Interviewer: The target is PTS glucose transporter subunit IIB, from Vibrio.

Its sequence: MIDKIRQFFNFLVRVNPNIGQETDGIVKAVGGLENIVHSGACATRLRLQLNDSALVDVDYLKCNGAFGVVLLDKSNVQIIYGVKANNYAQEIDARLQAL

The starting antibody Fv, numbered sequentially along each chain: VH: QVQLVQSGAEVKKPGASVKVSCKASGYTSDNFYMHWVRQAPGQGLEWMGRISFGKDDIKYAPRLQDRVTMTRDTSTSTVYMELSSLRSEDTAVYYCARRVSFLGEDKLVWGQGTTVTVSS VL: DVVMTQSPLSLPVTLGQPASISCKSSQSLLSSIGMTWLNWFQQRPGQSPRRLIYKASDRSSGVPDRFSGSGSGTDFTLKISRVEAEDVGVYYCMQALQVPNTFGQGTRLEIK

In silico complex, binder last:
């Protein structure tokens, strides 16, 4: 009982903190929302299609939570974030969709 | 700099359809959605739906979904909104709008509006 | 649909004085990943709307710093620290979390 309550509280805290601010940094580091054509995720990777992958600031991403950055070609990057990858992809997609 | 230019004003009879165009000029990527918002005379804003340029993704306001169709032509950077079975309460200014991000700035660009008048 | 309720609907203000507009949503605007999807728009007479604030508190580019947004959950506020003549118009809150996106009724700001 107590452990389940603690787990639920920890889930609420983790869901709330920093995803938006972290996503702000990711968006800047990949050249801004204007540079992002599509976003998605697999289990551990944020997958971005970009207009120009040369705009990616790899050092920033690695210093700010990325376990790795894979520049696949001029238009595609994968960024290894682990379990947060889907949260970042959903937030970026929401920003692309919203007014 | 991005500009959205809409087609001109239209006068329609009840039961007709109208198709409003919204053309983006200047550089934009296909990643942002175009939104349609209308405003009846003297009244507030009503969201009608959104359409992606780059994905096969469209969302309509449920109240309008049986009468509204949004399409795109990516080769001309143009989105269309068609509203069928027009009624007098569809008299409004129709706006397109999209988000633009450039050099870290985040803003919305709106079309100039298209007045549609439905009268018998 | 998420209902957005603004107050006041009419706001006469003396030039140079602060103004405050309330917006309440019928459901929380907090997303599952902790973002708050509340926008504020300004519409000057005869013009297209203009976004002032997004994500409850973030100012759009080119919006003066006398505009600020605050709030969370279901209660939100737009403040103008010092009203200027150019601020005349109608202000709308809008939720961008759920389809359909929905606007408040609008608040008409006028100079006394």
């Amino acid at each position: 009982m107590i452990d389940k309550i603690r787990q639920f509280f920890n889930f609420l805290v983790r869901v709330n903190p920093n995803i938006g601010q972290e996503t702000d940094g990711i968006v800047k580091a990949v050249g801004g929302l204007e540079n992002i054509v599509h976003s998605g995720a697999c289990a551990t990777r944020l997958r971005l299609q970009l207009n120009d992958s040369a705009l990616v600031d790899v050092d920033y991403l690695k210093c700010n939570g990325a376990f790795g950055v894979v520049l696949l070609d001029k238009s595609n990057v994968q960024i290894i974030y682990g379990v947060k990858a889907n949260n970042y992809a959903q937030e970026i997609d929401a920003r692309l969709q919203a007014l | 700099q991005v500009q959205l230019v809409q087609s001109g004003a239209e006068v329609k009879k009840p039961g007709a359809s109208v198709k409003v165009s919204c053309k983006a000029s200047g550089y934009t990527s296909d990643n942002f959605y175009m939104h349609w918002v209308r405003q009846a005379p003297g009244q507030g804003l009503e969201w009608m739906g959104r359409i992606s340029f780059g994905k096969d993704d469209i969302k309509y306001a449920p109240r309008l979904q049986d009468r509204v169709t949004m399409t795109r032509d990516t080769s001309t950077s143009t989105v269309y909104m068609e509203l069928s079975s027009l009624r007098s309460e569809d008299t409004a200014v129709y706006y397109c709008a999209r988000r633009v991000s450039f050099l870290g700035e985040d803003k919305l660009v709106w079309g100039q509006g298209t007045t549609v008048t439905v009268s018998s | 649909d998420v209902v957005m309720t603004q107050s006041p609907l009419s706001l006469p203000v003396t030039l140079g004085q602060p103004a405050s507009i309330s917006c309440k949503s019928s459901q929380s605007l907090l997303s599952s990943i902790g973002m708050t999807w509340l926008n504020w728009f300004q519409q000057r007479p005869g013009q297209s709307p203009r976004r002032l604030i997004y994500k409850a508190s973030d100012r759009s580019s080119g919006v003066p710093d006398r505009f600020s947004g605050s709030g969370s959950g279901t209660d939100f506020t737009l403040k103008i620290s010092r009203v200027e003549a150019e601020d005349v118009g109608v202000y709308y809150c809008m939720q961008a979390l759920q389809v359909p996106n929905t606007f408040g009724q609008g608040t008409r700001l006028e100079i006394k």

Designer: All structures and outcomes here are computational predictions, assessed at the binding interface rather than measured.

Interviewer: Will heavy-chain Asp106 to Met let the binder engage the target more strongly?

Designer: No, it is predicted to bind about as strongly. The aspartate has no steady target contact, while methionine rests against target Leu33. However, heavy-chain Tyr27 and Ser29 lose their contacts with target Glu34, which may cancel the gain. The starting design stays.

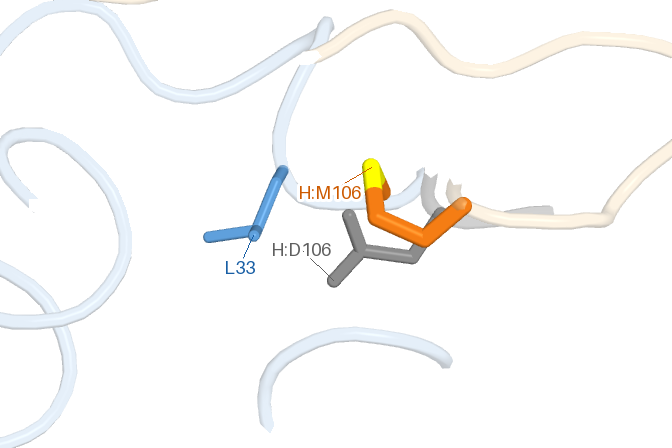
Heavy-chain Asp106 to Met, with the old side chain in gray, the new one in orange and target Leu33 in blue. The close-ups each come from a single predicted structure, whose polar contacts are dashed; the text follows the consensus of the predictions, so the two can differ.

Interviewer: Should heavy-chain Ser101 to Asp go into the affinity-maturation round?

Designer: Yes, it boosts predicted binding greatly. Serine, in CDR-H3, lies against target Leu33. Aspartate also reaches target Gly32 and hydrogen-bonds to the Leu33 backbone, while its own backbone pairs with those of target Leu33 and Glu34. Nearby, heavy-chain Leu103 gains contacts with target Gly31 and Leu55. A carboxylate readily accepts hydrogen bonds from backbone amides, so it probably anchors the loop. This mutation is carried forward.

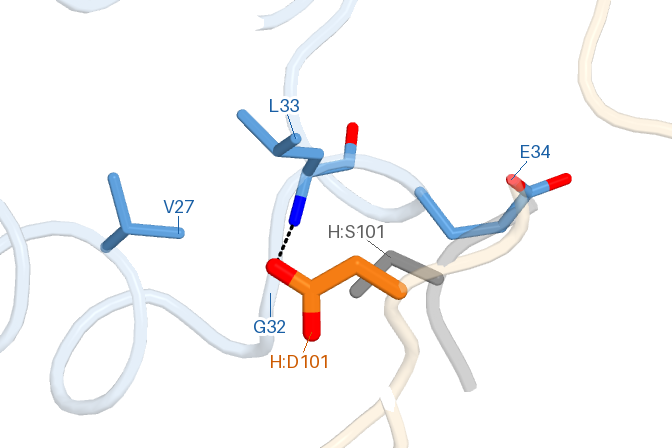
Heavy-chain Ser101 to Asp, with target Val27, Gly32, Leu33 and Glu34.

Interviewer: Would you expect light-chain Met35 to Thr to bind less well than the best design so far?

Designer: No, better binding is expected. Methionine, in CDR-L1, leans on target Gly20 and Glu91. Threonine gives up Gly20 but stays against Glu91 and hydrogen-bonds to it. A short hydroxyl side chain plausibly suits that acidic neighbour better than a long nonpolar one. It joins heavy-chain Asp101 in the best design so far.

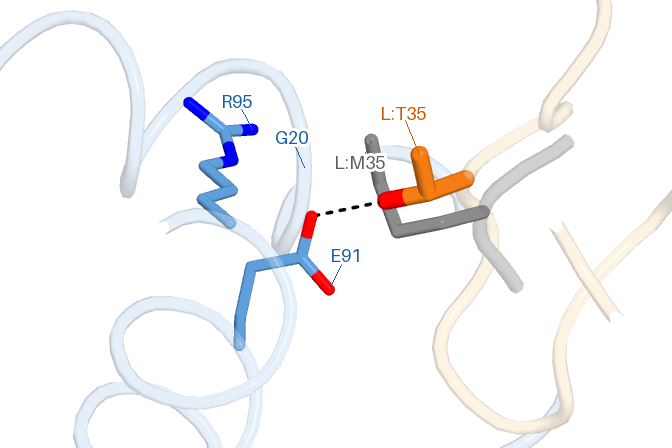
Light-chain Met35 to Thr, with target Gly20, Glu91 and Arg95.

Interviewer: Should I be worried or hopeful about heavy-chain His35 to Ala?

Designer: Worried: binding is predicted to worsen sharply. Histidine hydrogen-bonds to the backbone of target Gln97 and fits against Ala98 and Leu99 at the end of the target chain. Alanine retains only the Leu99 contact. Its methyl group offers no hydrogen bond and probably leaves the space underfilled, so histidine stays.

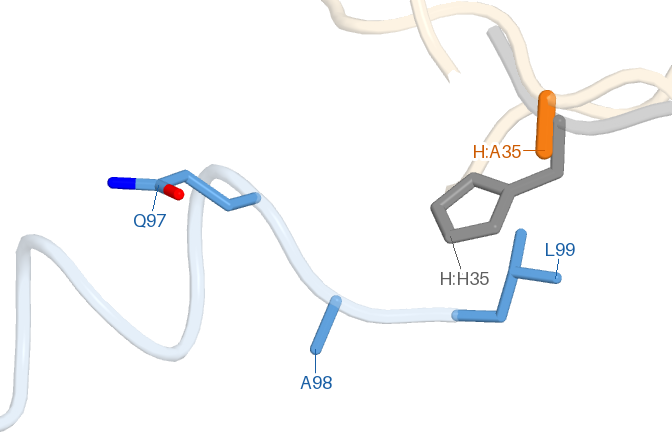
Heavy-chain His35 to Ala, with target Gln97, Ala98 and Leu99.

Interviewer: Tell me if heavy-chain Tyr33 to Ser compromises binding.

Designer: Yes, severely, according to the prediction. Tyrosine covers target Leu96 and Gln97. Serine still touches Gln97, hydrogen-bonds to it and makes a backbone bond with Leu96, but no longer packs against that leucine. Heavy-chain Phe102 and Leu103 also lose target Leu55. The added polar contacts apparently cannot replace the ring, and tyrosine is kept.

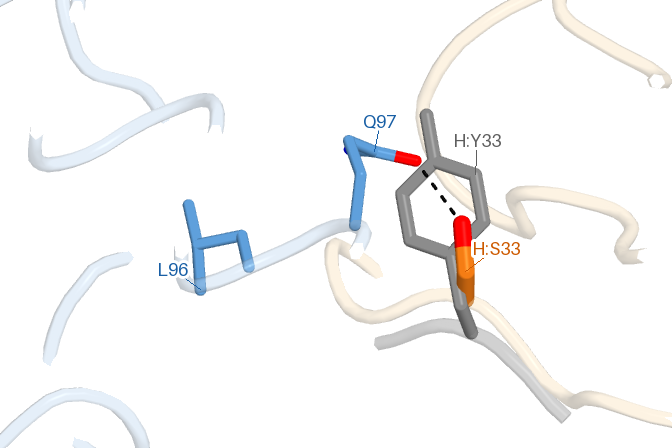
Heavy-chain Tyr33 to Ser, with target Leu96 and Gln97.

Interviewer: Will heavy-chain Asp57 to Thr give a stronger hold on the target?

Designer: No, the modelled hold is much weaker. This CDR-H2 aspartate only grazes target Gln97, and threonine makes no consistent contact. Heavy-chain Thr28 also loses a hydrogen bond to target Glu34, but these small changes do not explain so large a drop. Aspartate stays.

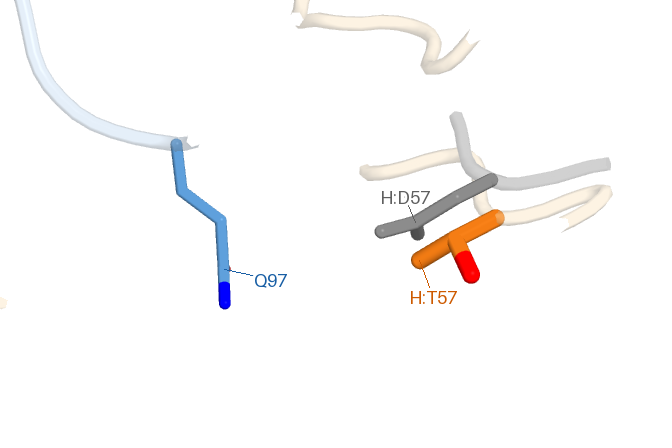
Heavy-chain Asp57 to Thr, with target Gln97.

Interviewer: Does light-chain Ala96 to Val belong in the affinity-maturation round?

Designer: It is optional, as predicted binding seems unaffected. Alanine, in CDR-L3, just brushes target Ala98, and the larger valine settles against it. That extra nonpolar contact is perhaps too small to matter, and the mutation is not carried forward.

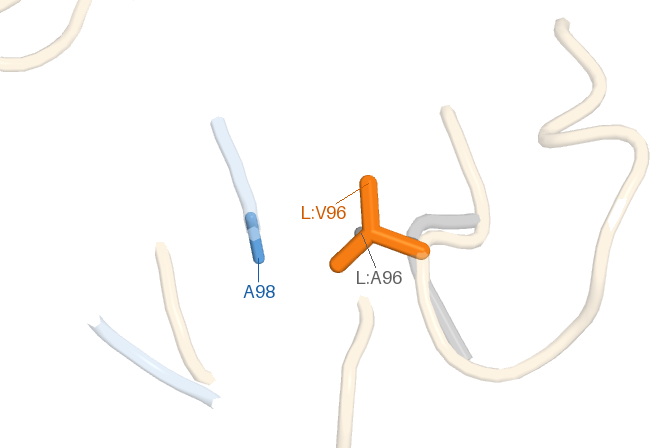
Light-chain Ala96 to Val, with target Ala98.

Interviewer: Is heavy-chain Tyr33 to Asn predicted to bind less well than the best design so far?

Designer: Yes, far weaker binding is predicted. Asparagine trades the ring's packing against target Leu96 and Gln97 for a hydrogen bond to the Leu96 backbone. Heavy-chain Lys55 gains a salt bridge with target Asp93, but heavy-chain Thr28 loses hydrogen bonds. As with serine, a small polar group seems a poor substitute for a broad ring. Tyrosine remains.

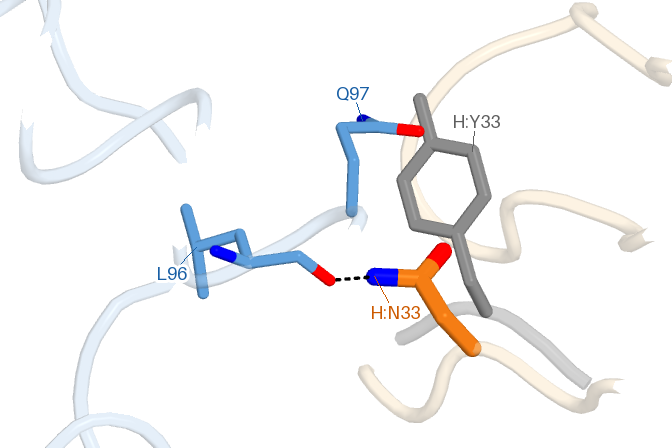
Heavy-chain Tyr33 to Asn, with target Leu96 and Gln97.

Interviewer: Is heavy-chain Val100 to Glu cause for concern or for optimism?

Designer: Concern, since predicted binding falls steeply. Valine hardly reaches target Glu34, whereas glutamate presses against it, bringing negative charges together. Heavy-chain Arg99 and Asp101 each lose an interaction with target Leu33, which suggests that repulsion unsettles CDR-H3. Valine is retained.

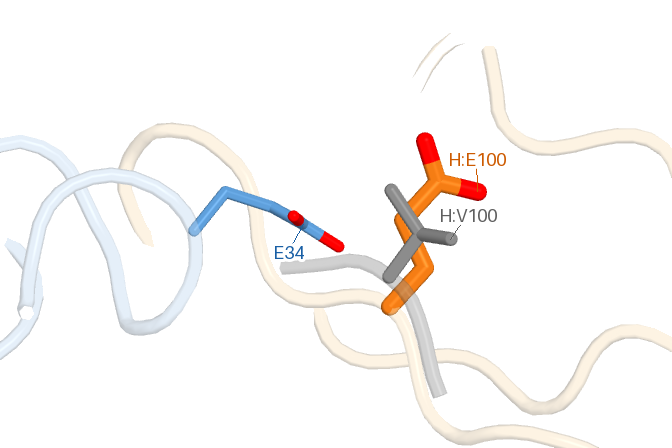
Heavy-chain Val100 to Glu, with target Glu34.

Interviewer: Tell me whether heavy-chain Phe102 to His compromises binding.

Designer: Yes, computed binding is badly compromised. Phenylalanine lies against target Glu34 and Leu55. Histidine only skims target Gly31 and Glu34 and loses Leu55 altogether. Its smaller, more polar ring is probably a poor partner for leucine, so phenylalanine stays.

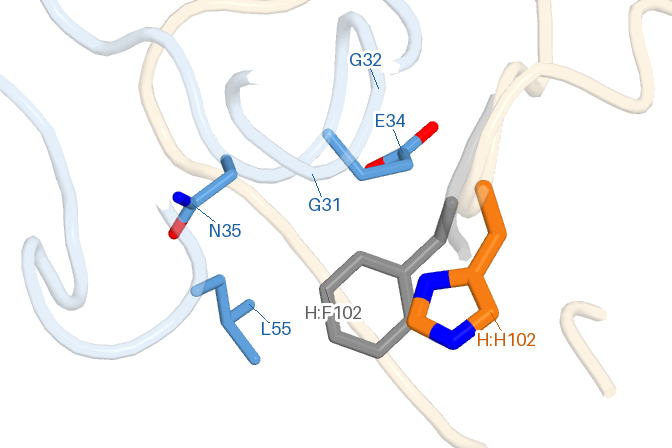
Heavy-chain Phe102 to His, with target Gly31, Glu34 and Leu55.

Interviewer: Will light-chain Ile33 to Tyr let the binder engage the target more strongly?

Designer: Yes, stronger binding is predicted. In the best design so far, isoleucine touches only target Glu91. Tyrosine spreads across target Ile19, Asn87, Gln90 and Glu91, hydrogen-bonds to Asn87 and Gln90, and pairs its backbone with that of target Gly20. A large ring with a polar tip appears well matched to this partly polar helical surface. It is carried forward with heavy-chain Asp101 and light-chain Thr35.

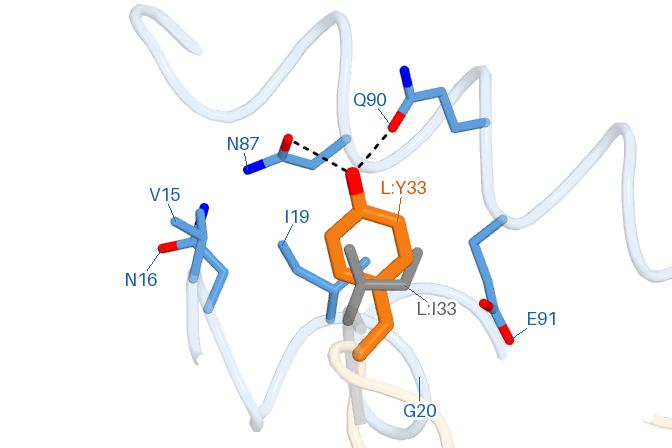
Light-chain Ile33 to Tyr, with target Ile19, Gly20, Asn87, Gln90 and Glu91.

Interviewer: Should heavy-chain Thr28 to Tyr be included in affinity maturation?

Designer: It is optional; modelled binding is about the same. Threonine hydrogen-bonds to target Glu34 and Asn51 through both its backbone and its hydroxyl. Tyrosine keeps the bonds from its own backbone and replaces the others with packing against target Glu34, Asn35 and Asn51. The exchange looks even, and threonine stays.

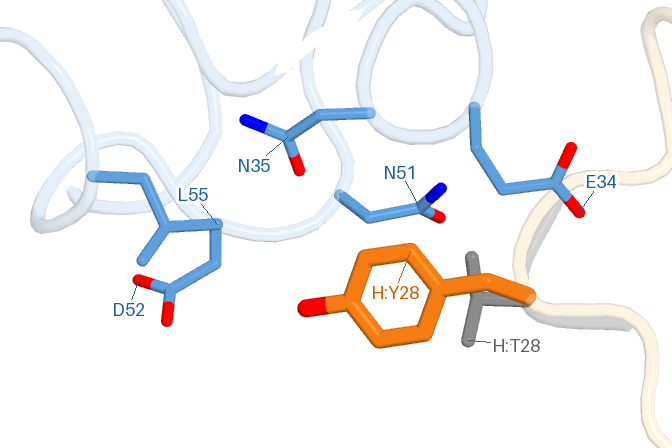
Heavy-chain Thr28 to Tyr, with target Glu34, Asn35 and Asn51.

Interviewer: Would you expect heavy-chain Asp101 to Ser to bind less well than the best design so far?

Designer: Yes, much weaker binding is predicted. Serine keeps the packing against target Leu33 and the backbone pairing with Glu34, but loses target Gly32 and the hydrogen bonds to Leu33. Heavy-chain Phe102 also comes away from target Leu55. This reversal supports the idea that aspartate anchors the loop, even with the light-chain mutations present. Aspartate is kept.

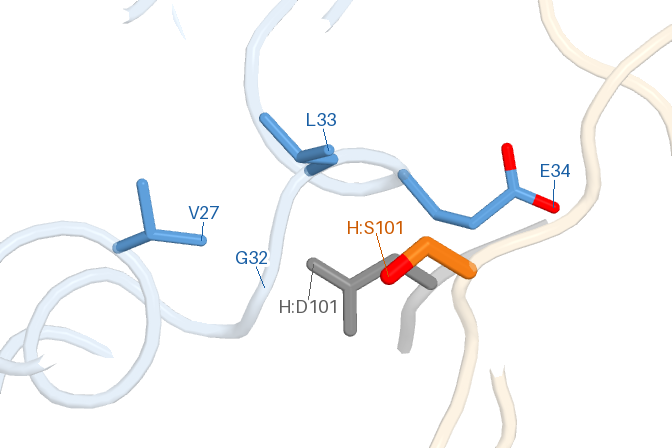
Heavy-chain Asp101 to Ser, with target Val27, Gly32, Leu33 and Glu34.

Interviewer: Should I welcome heavy-chain Tyr33 to Gln or be wary of it?

Designer: Be wary: binding is predicted to worsen, though less drastically than with serine or asparagine. Glutamine loses tyrosine's contact with target Gln97, but stays against target Leu96 and hydrogen-bonds to its backbone. Preserving that packing, which both shorter side chains lose, may soften the penalty. Tyrosine stays.

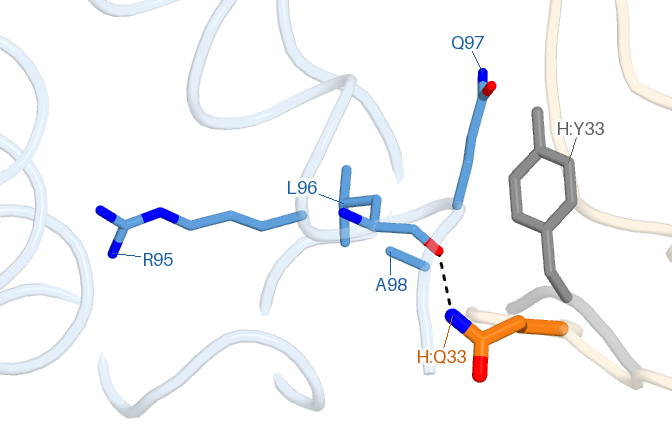
Heavy-chain Tyr33 to Gln, with target Arg95, Leu96, Gln97 and Ala98.

Interviewer: Tell me if light-chain Ser32 to Ile compromises binding.

Designer: No, predicted binding is intact. Serine makes only glancing contact with the target from Val13 to Pro17, and isoleucine does likewise from Val15 to Pro17. Neither seems to contribute much at this edge of the interface, so serine remains.

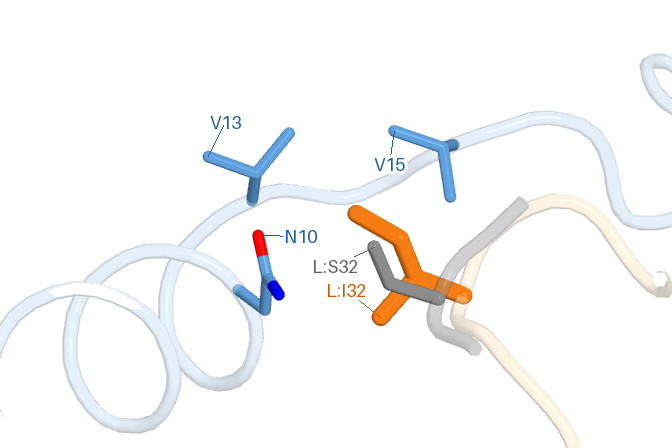
Light-chain Ser32 to Ile, with target Asn10, Val13 and Val15.

Interviewer: Will light-chain Gly34 to Leu strengthen the binder's grip?

Designer: No, the computed strength is about the same. Glycine faintly touches target Pro17, while leucine rests against target Asn18. A hydrophobic side chain probably gains little from that polar partner. Glycine is retained.

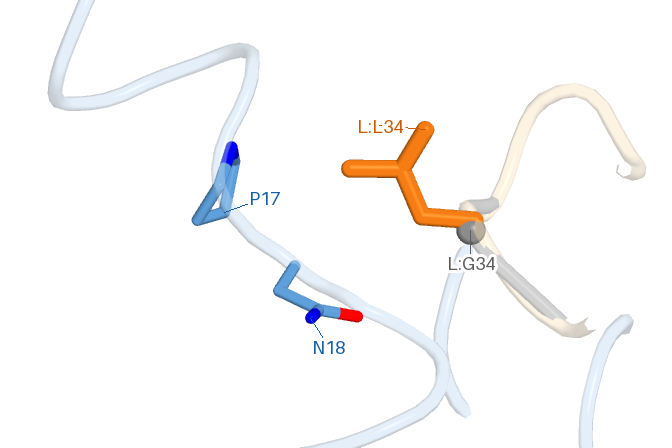
Light-chain Gly34 to Leu, with target Pro17 and Asn18.

Interviewer: Should heavy-chain Thr28 to Ile go into the affinity-maturation round?

Designer: It is optional, with little change in predicted binding. Of threonine's hydrogen bonds, isoleucine keeps only the one from its backbone to target Glu34, but it packs against target Glu34 and Asn51. As in the tyrosine trial here, packing seems to compensate for lost polar contacts. Threonine stays.

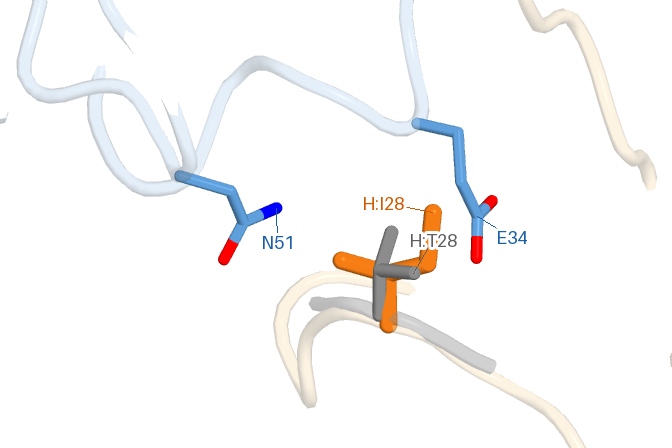
Heavy-chain Thr28 to Ile, with target Glu34 and Asn51.

Interviewer: Is heavy-chain Phe102 to Ser expected to bind less well than the best design so far?

Designer: Yes, a large loss is predicted. Phenylalanine's packing against target Glu34 and Leu55 shrinks to a faint touch on Glu34, and heavy-chain Thr28 and Asn31 lose hydrogen bonds. Together with the histidine trial, this suggests the position needs hydrophobic bulk. Phenylalanine is kept.

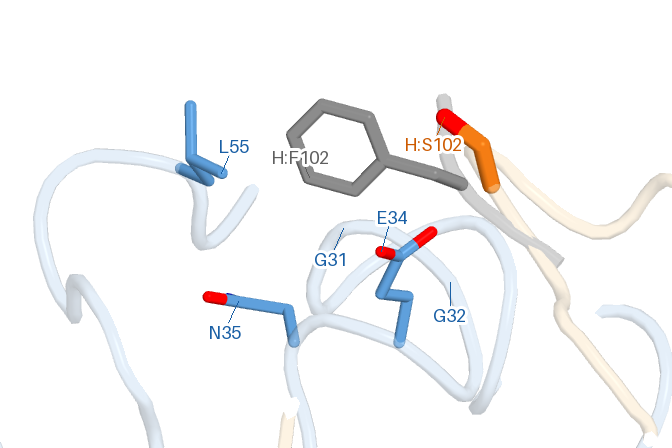
Heavy-chain Phe102 to Ser, with target Gly31, Glu34 and Leu55.

Interviewer: Which design comes out best overall?

Designer: The one combining heavy-chain Ser101 to Asp, light-chain Met35 to Thr and light-chain Ile33 to Tyr. It is predicted to bind far better than the start, and its interface is modelled with confidence.

Its sequence: VH: QVQLVQSGAEVKKPGASVKVSCKASGYTSDNFYMHWVRQAPGQGLEWMGRISFGKDDIKYAPRLQDRVTMTRDTSTSTVYMELSSLRSEDTAVYYCARRVDFLGEDKLVWGQGTTVTVSS VL: DVVMTQSPLSLPVTLGQPASISCKSSQSLLSSYGTTWLNWFQQRPGQSPRRLIYKASDRSSGVPDRFSGSGSGTDFTLKISRVEAEDVGVYYCMQALQVPNTFGQGTRLEIK

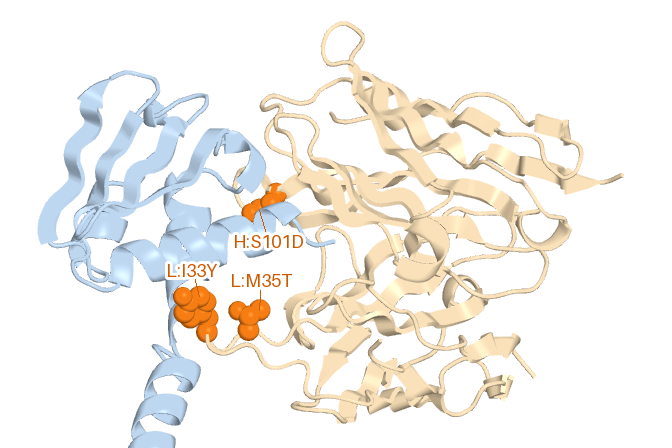
The whole final complex, with the target in pale blue, the binder in pale orange and the side chains that differ from the start as orange spheres.

Interviewer: What does this target want from a binder?

Designer: The predictions favor a hold on three patches. Around target Gly31 to Glu34 and Leu55, they favor a hydrogen-bond acceptor facing the backbone, heavy-chain Asp101, beside a large hydrophobic ring, heavy-chain Phe102.

Along target Leu96 to Leu99, they favor the broad ring of heavy-chain Tyr33 and the combined packing and hydrogen bonding of heavy-chain His35. On the helical surface around target Asn87, Gln90 and Glu91, they favor hydroxyl-bearing side chains: a large one, light-chain Tyr33, and a small one, light-chain Thr35.

They disfavor smaller or more polar replacements for heavy-chain Tyr33 and Phe102, trimming heavy-chain His35, and a negative charge at heavy-chain position 100, next to target Glu34. They also favor keeping heavy-chain Asp57, although its contacts do not show why. Added bulk or hydrophobicity at heavy-chain positions 28 and 106, or light-chain positions 32, 34 and 96, makes little predicted difference. The favored mutations all pair close packing with new hydrogen bonds.